User: A helical tyrosine flanked by acidic residues marks this site on the Loader and inhibitor of G40P protein. What suits an antibody Fv here?

Target: MDSTEIISQLIQRRKDLHPDDPAIQEIWNEMVEVLKDNEEKTISLFNSSSKEELYWLSEIFEDLSFEFQSKKLIDCLLELQEKSPDIDMEDDILYAKESMNNDQ

Starting Fv: VH: QVQLVQSGAEVKKPGSSVKVSCKASGYTFIRYGTSWVRQAPGQGLEYLGIILPRVGVANYNEKFKGRVTITADKSTSTAYMELSSLRSEDTAVYYCAREGSKKALGGGDFDVWGQGTMVTVSS VL: DVVMTQSPLSLPVTLGQPASISCRSSQSLDEFPFEIDFYWFQQRPGQSPRRLIYKVSNRASGVPDRFSGSGSGTDFTLKISRVEAEDVGVYYCMQYLQRQRTFGQGTKLEIK

Predicted starting complex, target first:
């Protein structure tokens, strides 16, 4: 199964849940598991995602930043914010920066 | 109702440590950061640091790095702040507050504060 | 570190009159492409701080429309159009730039 197809299915499952549903954590974990081993593929996915897809994917920006510890990822997220400033991902990007090691 | 409830007042001797708790209720704890702020008597507010409970990462005001440890217990929706090597200058009210949220839950941005915990350091 | 300087530190005001509090940062808080993370808090006597204004100019829920915030760059202002007795307390600005969260020293508003 293509990572893009898996992520699309997980986004659909996420958006169908009540905002307080504890099952959301499991969906986040699954999304992270799909993406965490390939930073270049993750960045490519984000750059080709629609605004609606980015809205939901932004919930795991913090997790992916923790996993990758990568300025390249942060630069990608800042460019996405510039292109799509109206989809409520400012805090997610700020806390993705907070998740990086202070020793960098 | 959304609230943060802190542990009770403490009296400590110089050189000891204090650990203050902050229990969240009425919201999904892991979707928000929890920050700690203190206020010495008659003084202003001073930021100590933040815990991001989902990833388990804490960041600290550089002034307190090495003396402050901020943690969270996801199972009890409780954040903790521990300050070691206490001095008389650490006498203050310690507050927790809620920061950024994940998606459309409403709130964040320091919208909810705990009631404060007085820590008195005296010999 | 970003230093936040409030003016005045003590603000006696006649009931029903306007009040204005200034907060100046030691460096620009503009952070393209983000909104400016600048806040005003009120601390009534004996109480925890409470958020009044977030992201420069947005009133928090339950805050009366007599409170307004404005500013950009290094200069920010909180205005109260008509001071009421319940407005007594200390007002703090706060900024969040690049992991730093720093408060102004506070402005004590009193009824004279």
């Amino acid at each position: 199964m293509d990572s893009t197809e898996i992520i699309s299915q997980l986004i659909q499952r996420r958006k169908d849940l009540h905002p307080d549903d504890p099952a959301i954590q499991e969906i986040w974990n699954e999304m992270v598991e799909v993406l965490k081993d390939n930073e270049e593929k993750t960045i490519s996915l984000f750059n080709s995602s629609s605004k609606e897809e980015l809205y939901w994917l932004s919930e795991i920006f913090e997790d992916l930043s923790f996993e990758f510890q990568s300025k390249k990822l942060i630069d990608c997220l800042l460019e996405l914010q510039e292109k799509s400033p109206d989809i409520d991902m400012e805090d997610d990007i700020l806390y993705a920066k907070e998740s990086m090691n202070n020793d960098q | 109702q959304v609230q943060l409830v802190q542990s009770g007042a403490e009296v400590k001797k110089p050189g000891s440590s204090v650990k203050v708790s902050c229990k969240a209720s009425g919201y999904t704890f892991i979707r928000y950061g929890t920050s700690w702020v203190r206020q010495a008597p008659g003084q202003g507010l001073e930021y100590l640091g933040i815990i991001l409970p989902r990833v388990g990462v804490a960041n600290y005001n550089e002034k307190f790095k090495g003396r402050v440890t901020i943690t969270a217990d996801k199972s009890t929706s409780t954040a903790y702040m521990e300050l070691s090597s206490l001095r008389s200058e650490d006498t203050a009210v310690y507050y927790c507050a809620r920061e950024g949220s994940k998606k459309a839950l409403g709130g964040g941005d320091f919208d909810v504060w705990g009631q404060g915990t007085m820590v008195t350091v005296s010999s | 570190d970003v230093v936040m300087t409030q003016s005045p530190l003590s603000l006696p005001v006649t009931l029903g009159q306007p009040a204005s509090i200034s907060c100046r940062s030691s460096q620009s808080l503009d952070e393209f492409p983000f909104e400016i993370d600048f806040y005003w808090f009120q601390q009534r006597p004996g109480q925890s701080p409470r958020r009044l204004i977030y992201k420069v100019s947005n009133r928090a829920s339950g805050v009366p429309d007599r409170f307004s915030g404005s500013g950009s760059g290094t200069d920010f202002t909180l205005k109260i159009s008509r001071v009421e007795a319940e407005d007594v307390g200390v007002y703090y600005c706060m900024q969040y730039l690049q992991r730093q969260r720093t408060f102004g020293q506070g402005t004590k508003l009193e009824i004279k």

Expert: That tyrosine, Tyr95, meets the second and third heavy-chain CDR loops. All structures and binding effects here are computed, with nothing measured. Numbering is sequential along each chain, and residues not marked heavy or light are the target's.

User: The first mutant changes heavy arginine 31 to serine, heavy arginine 54 to glutamine and light proline 33 to glutamine. Both arginines touch Trp28, the second pairs with Asp63, and the proline meets Gln81 and Glu82. Is binding gained or reduced?

Expert: Greatly reduced, in the prediction. The antibody sits differently, with the serine hydrogen-bonding Gln25 and both glutamines only grazing the target. Losing positive charge may matter, but no change is isolated.

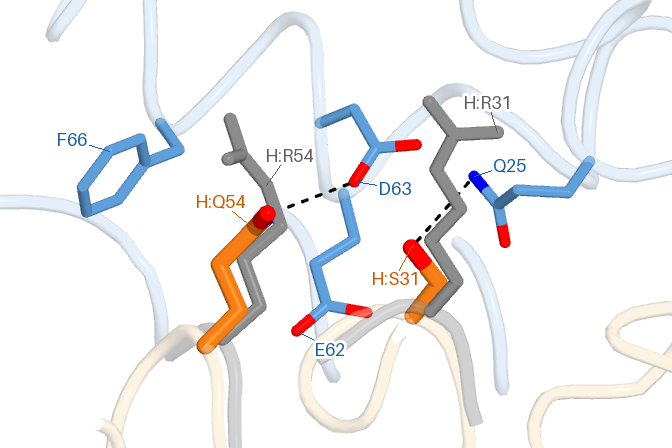
Heavy arginine 54 to glutamine and arginine 31 to serine near Gln25 and Asp63, with the old binder overlaid on the new pose, old side chains gray, new orange and target blue. In every panel, a dashed line is a polar contact in that particular model; the text goes by what most predictions agree on, which may be fewer bonds.

User: Light Tyr96 touches Leu94 and hydrogen-bonds Glu98. Is binding worse or better with light tyrosine 96 to lysine?

Expert: Better, as modelled, so this becomes the parent sequence, the one later changes build on. The lysine hydrogen-bonds Tyr95, and its charge probably suits the acidic surroundings.

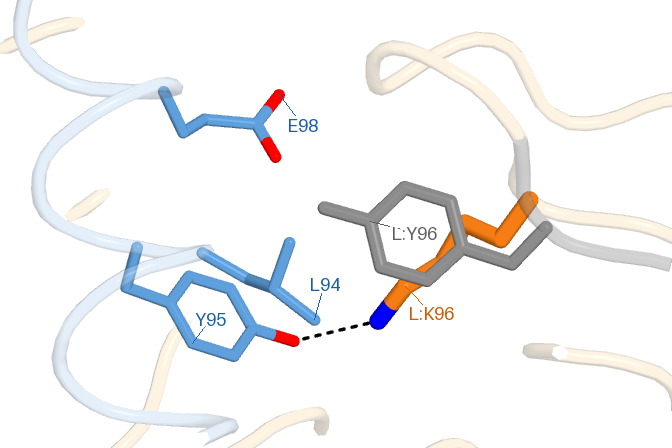
Light tyrosine 96 to lysine, beside Leu94, Tyr95 and Glu98.

User: Heavy Leu105 just brushes Pro19. Is heavy leucine 105 to lysine a help, a hindrance or neither?

Expert: A predicted help, and it is kept. The lysine finds no lasting partner, though heavy Ser101 now touches Tyr95. Removing a largely exposed hydrophobic group may be the benefit.

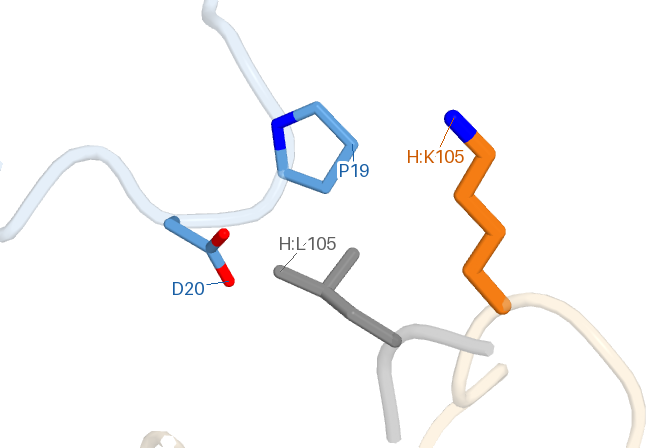
Heavy leucine 105 to lysine, with Pro19 and Asp20.

User: Take heavy isoleucine 30 to leucine, heavy asparagine 59 to histidine and light phenylalanine 34 to lysine. The originals respectively touch Gln25, hydrogen-bond Glu98 and nestle against Leu78, Ile93 and Leu94. Where does this mutant stand?

Expert: Far behind the parent sequence in computed binding. In a different pose, the leucine skims Glu62 and Phe66, the histidine holds nothing steadily, and the lysine pairs with Asp91. Abandoning the hydrophobic patch is one possible cause.

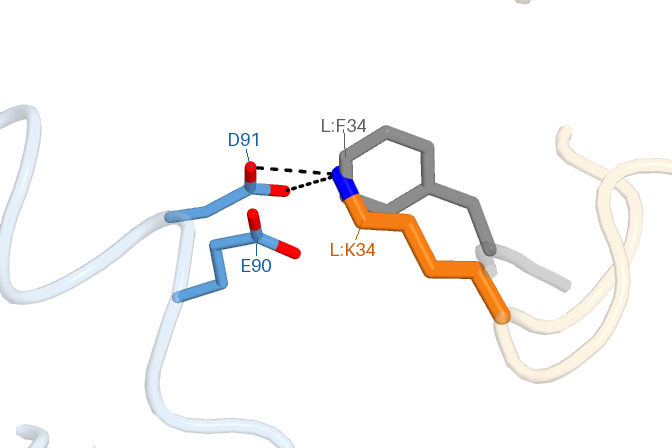
Light phenylalanine 34 to lysine near Glu90 and Asp91, with the old binder overlaid on the new pose.

User: Light Lys55 forms salt bridges with Glu90 and Asp91. Is binding gained or reduced with light lysine 55 to asparagine?

Expert: Sharply reduced, by prediction. The asparagine makes no stable contact and the antibody shifts. Those carboxylates apparently need a long, positive partner.

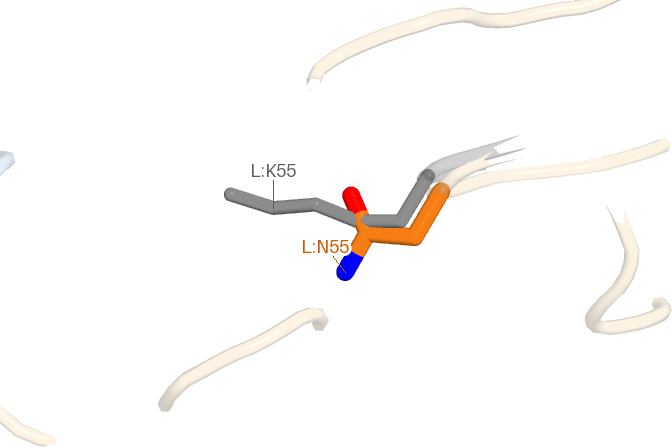
Light lysine 55 to asparagine, with the old binder overlaid on the new pose and no target residue near enough to draw.

User: What about heavy isoleucine 30 to aspartate, light phenylalanine 32 to histidine and light arginine 101 to methionine? The originals meet Gln25, Glu82 and Glu98 respectively, the arginine through a salt bridge. Worse or better?

Expert: Predicted binding is worse. The pose differs: the aspartate grazes Tyr95, the histidine lies against Tyr55 and Ile87, and the methionine lacks a steady partner. The lost salt bridge may contribute.

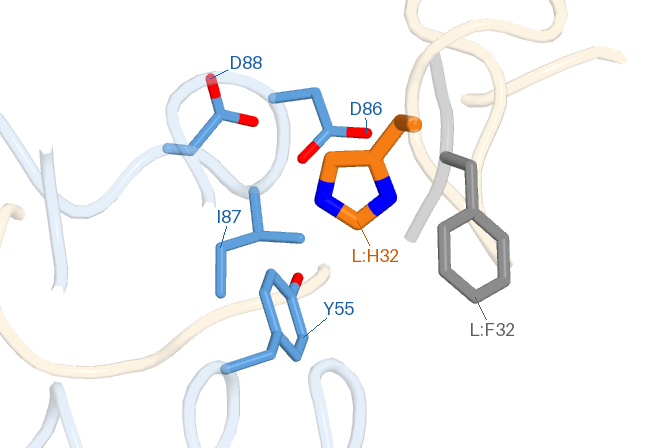
Light phenylalanine 32 to histidine near Tyr55 and Ile87, with the old binder overlaid on the new pose.

User: Consider heavy lysine 103 to asparagine, light phenylalanine 34 to tyrosine and light glutamate 35 to tyrosine. The lysine pairs with Asp92, the phenylalanine covers the hydrophobic patch, and the glutamate sits against like-charged Glu90. Your verdict?

Expert: A hindrance, as computed. The antibody shifts, the asparagine bonds to Pro19's backbone, light Tyr34 leaves the patch, and light Tyr35 hydrogen-bonds Asp91. Either lost anchor could be responsible.

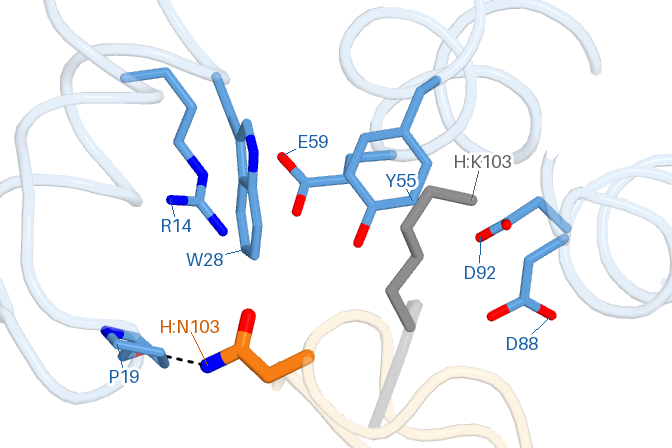
Heavy lysine 103 to asparagine, with Pro19, Tyr55 and Asp92.

User: Besides pairing with Asp92, that lysine hydrogen-bonds Ser58 and Asp88's backbone. Where does heavy lysine 103 to tyrosine stand alone?

Expert: Far behind the parent sequence, the predictions say. The tyrosine rests against Trp28 and hydrogen-bonds Glu59, but a neutral ring seemingly cannot replace an ammonium group among so many oxygens.

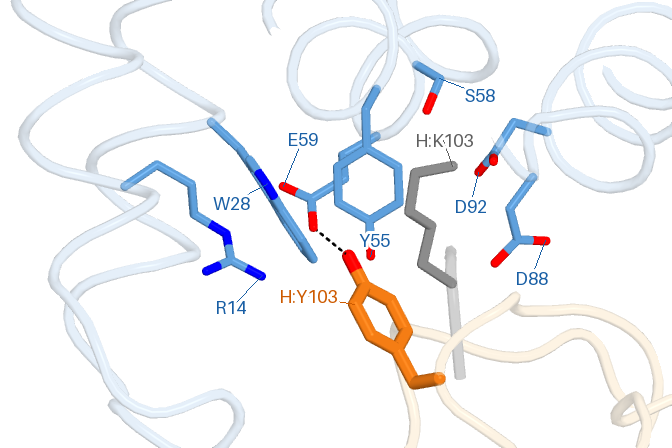
Heavy lysine 103 to tyrosine, among Trp28, Ser58, Glu59 and Asp92.

User: Next come heavy threonine 28 to phenylalanine, heavy serine 101 to glycine and heavy alanine 104 to serine. The threonine grazes Asp20, the old serine contacts Glu62 and Tyr95, and the alanine has no regular partner. Is binding gained or reduced?

Expert: Gained, in the model, and all three join the parent sequence. The phenylalanine lies against Asp20, Pro22 and Trp28, the glycine's backbone bonds to Tyr95, and the new serine brushes Asp88. Aromatic packing plausibly helps, though credit cannot be divided.

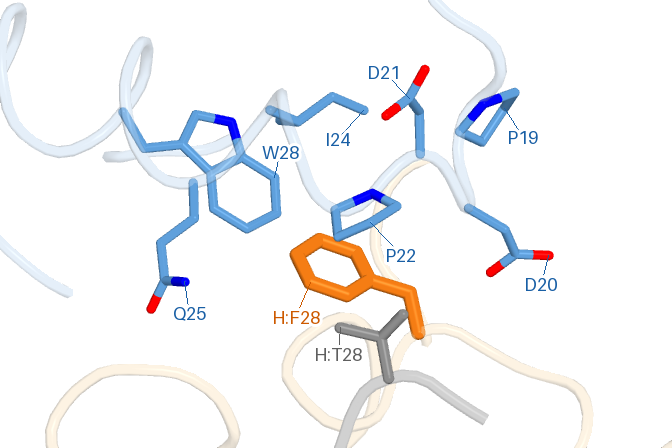
Heavy threonine 28 to phenylalanine, beside Asp20, Pro22 and Trp28.

User: Heavy Gly33 hydrogen-bonds Tyr95 through its backbone. Is heavy glycine 33 to aspartate worse or better?

Expert: Worse for expected binding. The new carboxylate lands near Glu62, which probably repels it.

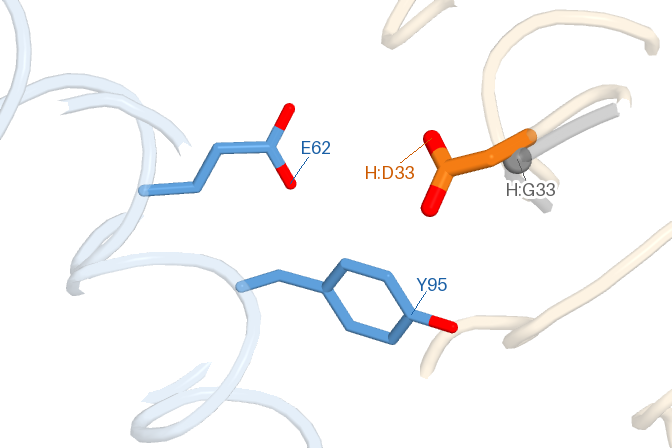
Heavy glycine 33 to aspartate, with Glu62 and Tyr95.

User: Heavy Val55 touches Glu62 and Phe66. Does heavy valine 55 to isoleucine help or hinder?

Expert: Neither, really, by prediction, so valine stays. Isoleucine touches both and also Asp63, suggesting room for extra bulk but little reward.

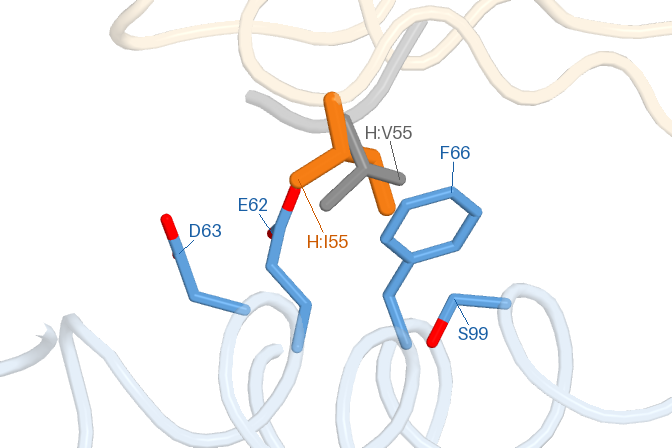
Heavy valine 55 to isoleucine, near Glu62, Asp63 and Phe66.

User: Heavy Ser104 only skims Asp88. Where does heavy serine 104 to isoleucine stand?

Expert: Behind the parent sequence in modelled binding. The isoleucine finds no steady contact, and heavy Phe28 loses Asp20. A bulky hydrophobic group may fit this loop poorly.

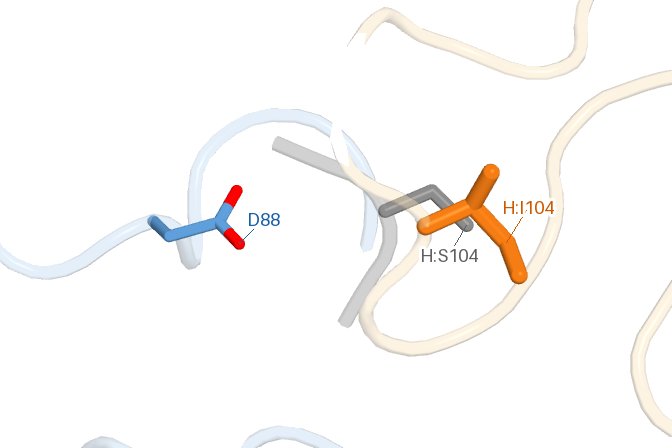
Heavy serine 104 to isoleucine, with Asp88.

User: Light Arg99 touches Glu98 and hydrogen-bonds Asn102 and Lys97's backbone. Is binding gained or reduced with light arginine 99 to glutamine?

Expert: Neither; the prediction is about unchanged, and arginine stays. Glutamine touches Leu94 and Lys97 and bonds to Glu98's backbone, so charge seems dispensable here.

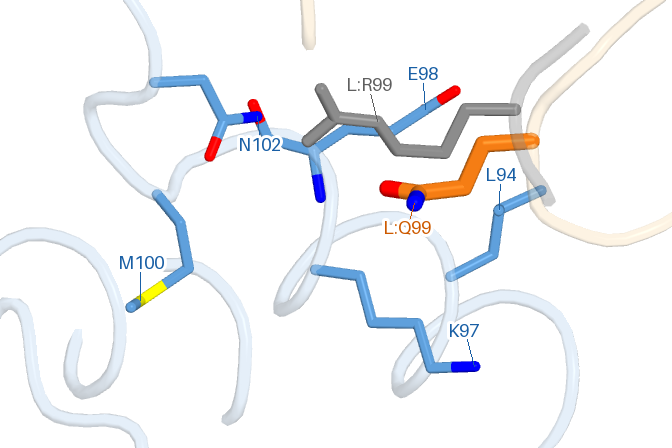
Light arginine 99 to glutamine, near Leu94, Lys97 and Glu98.

User: Heavy Lys105 now rests on Asp88 and bonds to it through the backbone. Is heavy lysine 105 to histidine worse or better?

Expert: Neither, as computed, so lysine remains. Histidine keeps those contacts and hydrogen-bonds Tyr55. Polarity, more than charge, may be what the original leucine lacks.

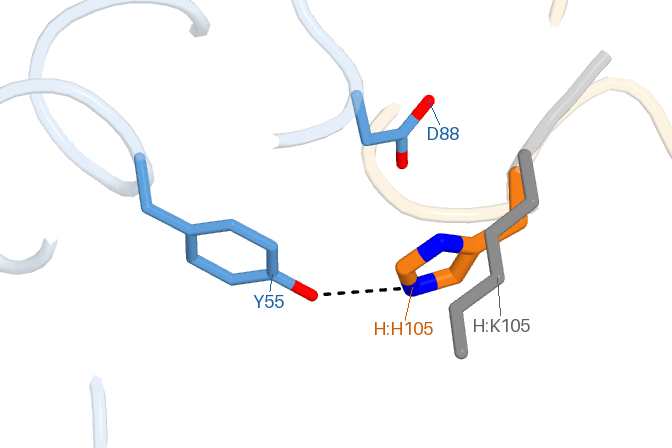
Heavy lysine 105 to histidine, beside Tyr55 and Asp88.

User: Heavy Leu52 lies against Tyr95, Glu98 and Ser99. What is your verdict on heavy leucine 52 to aspartate?

Expert: A large predicted hindrance. No reliable binding arrangement emerges, so new contacts cannot be read. Aspartate presumably sacrifices packing on Tyr95 while bringing negative charge near Glu98.

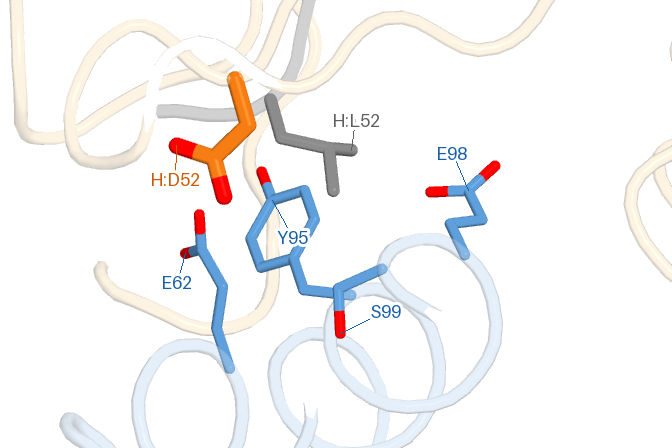
Heavy leucine 52 to aspartate, overlaid on the earlier pose near Glu62, Tyr95 and Glu98.

User: Which design comes out best overall?

Expert: This one: VH: QVQLVQSGAEVKKPGSSVKVSCKASGYFFIRYGTSWVRQAPGQGLEYLGIILPRVGVANYNEKFKGRVTITADKSTSTAYMELSSLRSEDTAVYYCAREGGKKSKGGGDFDVWGQGTMVTVSS VL: DVVMTQSPLSLPVTLGQPASISCRSSQSLDEFPFEIDFYWFQQRPGQSPRRLIYKVSNRASGVPDRFSGSGSGTDFTLKISRVEAEDVGVYYCMQKLQRQRTFGQGTKLEIK

It carries light Lys96 and heavy Phe28, Gly101, Ser104 and Lys105. Its predicted binding is far better than the starting design's, with a confidently modelled interface.

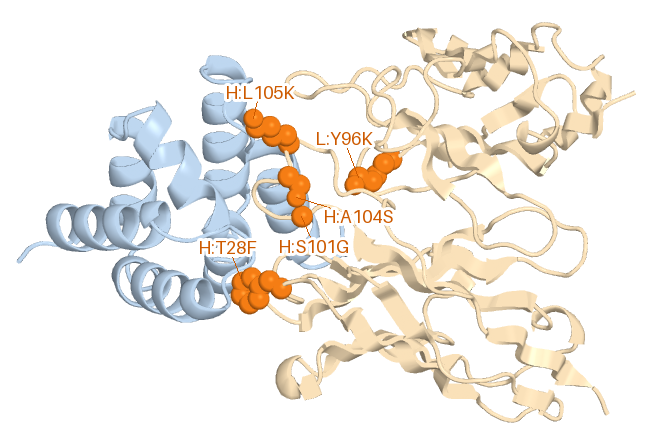
The final complex, target pale blue and binder pale orange, with changed side chains as orange spheres.

User: What does this target want from a binder?

Expert: The predictions favor well-placed positive side chains, most clearly heavy Lys103 near Ser58 and Asp88, and light Lys55 at Glu90. They also favor lysine over tyrosine at light 96, and hydrophobic heavy Leu52 against Tyr95. Heavy Phe28 on Trp28, heavy Arg54 at Asp63 and light Phe34 on Leu78 and Ile93 look useful, though that evidence comes from combined changes.

Heavy 105 appears to prefer a polar residue, while heavy 55 tolerates isoleucine and light 99 glutamine. The predictions argue against acids at heavy 33 or 52, hydrophobic bulk at heavy 104, and giving up either anchoring lysine.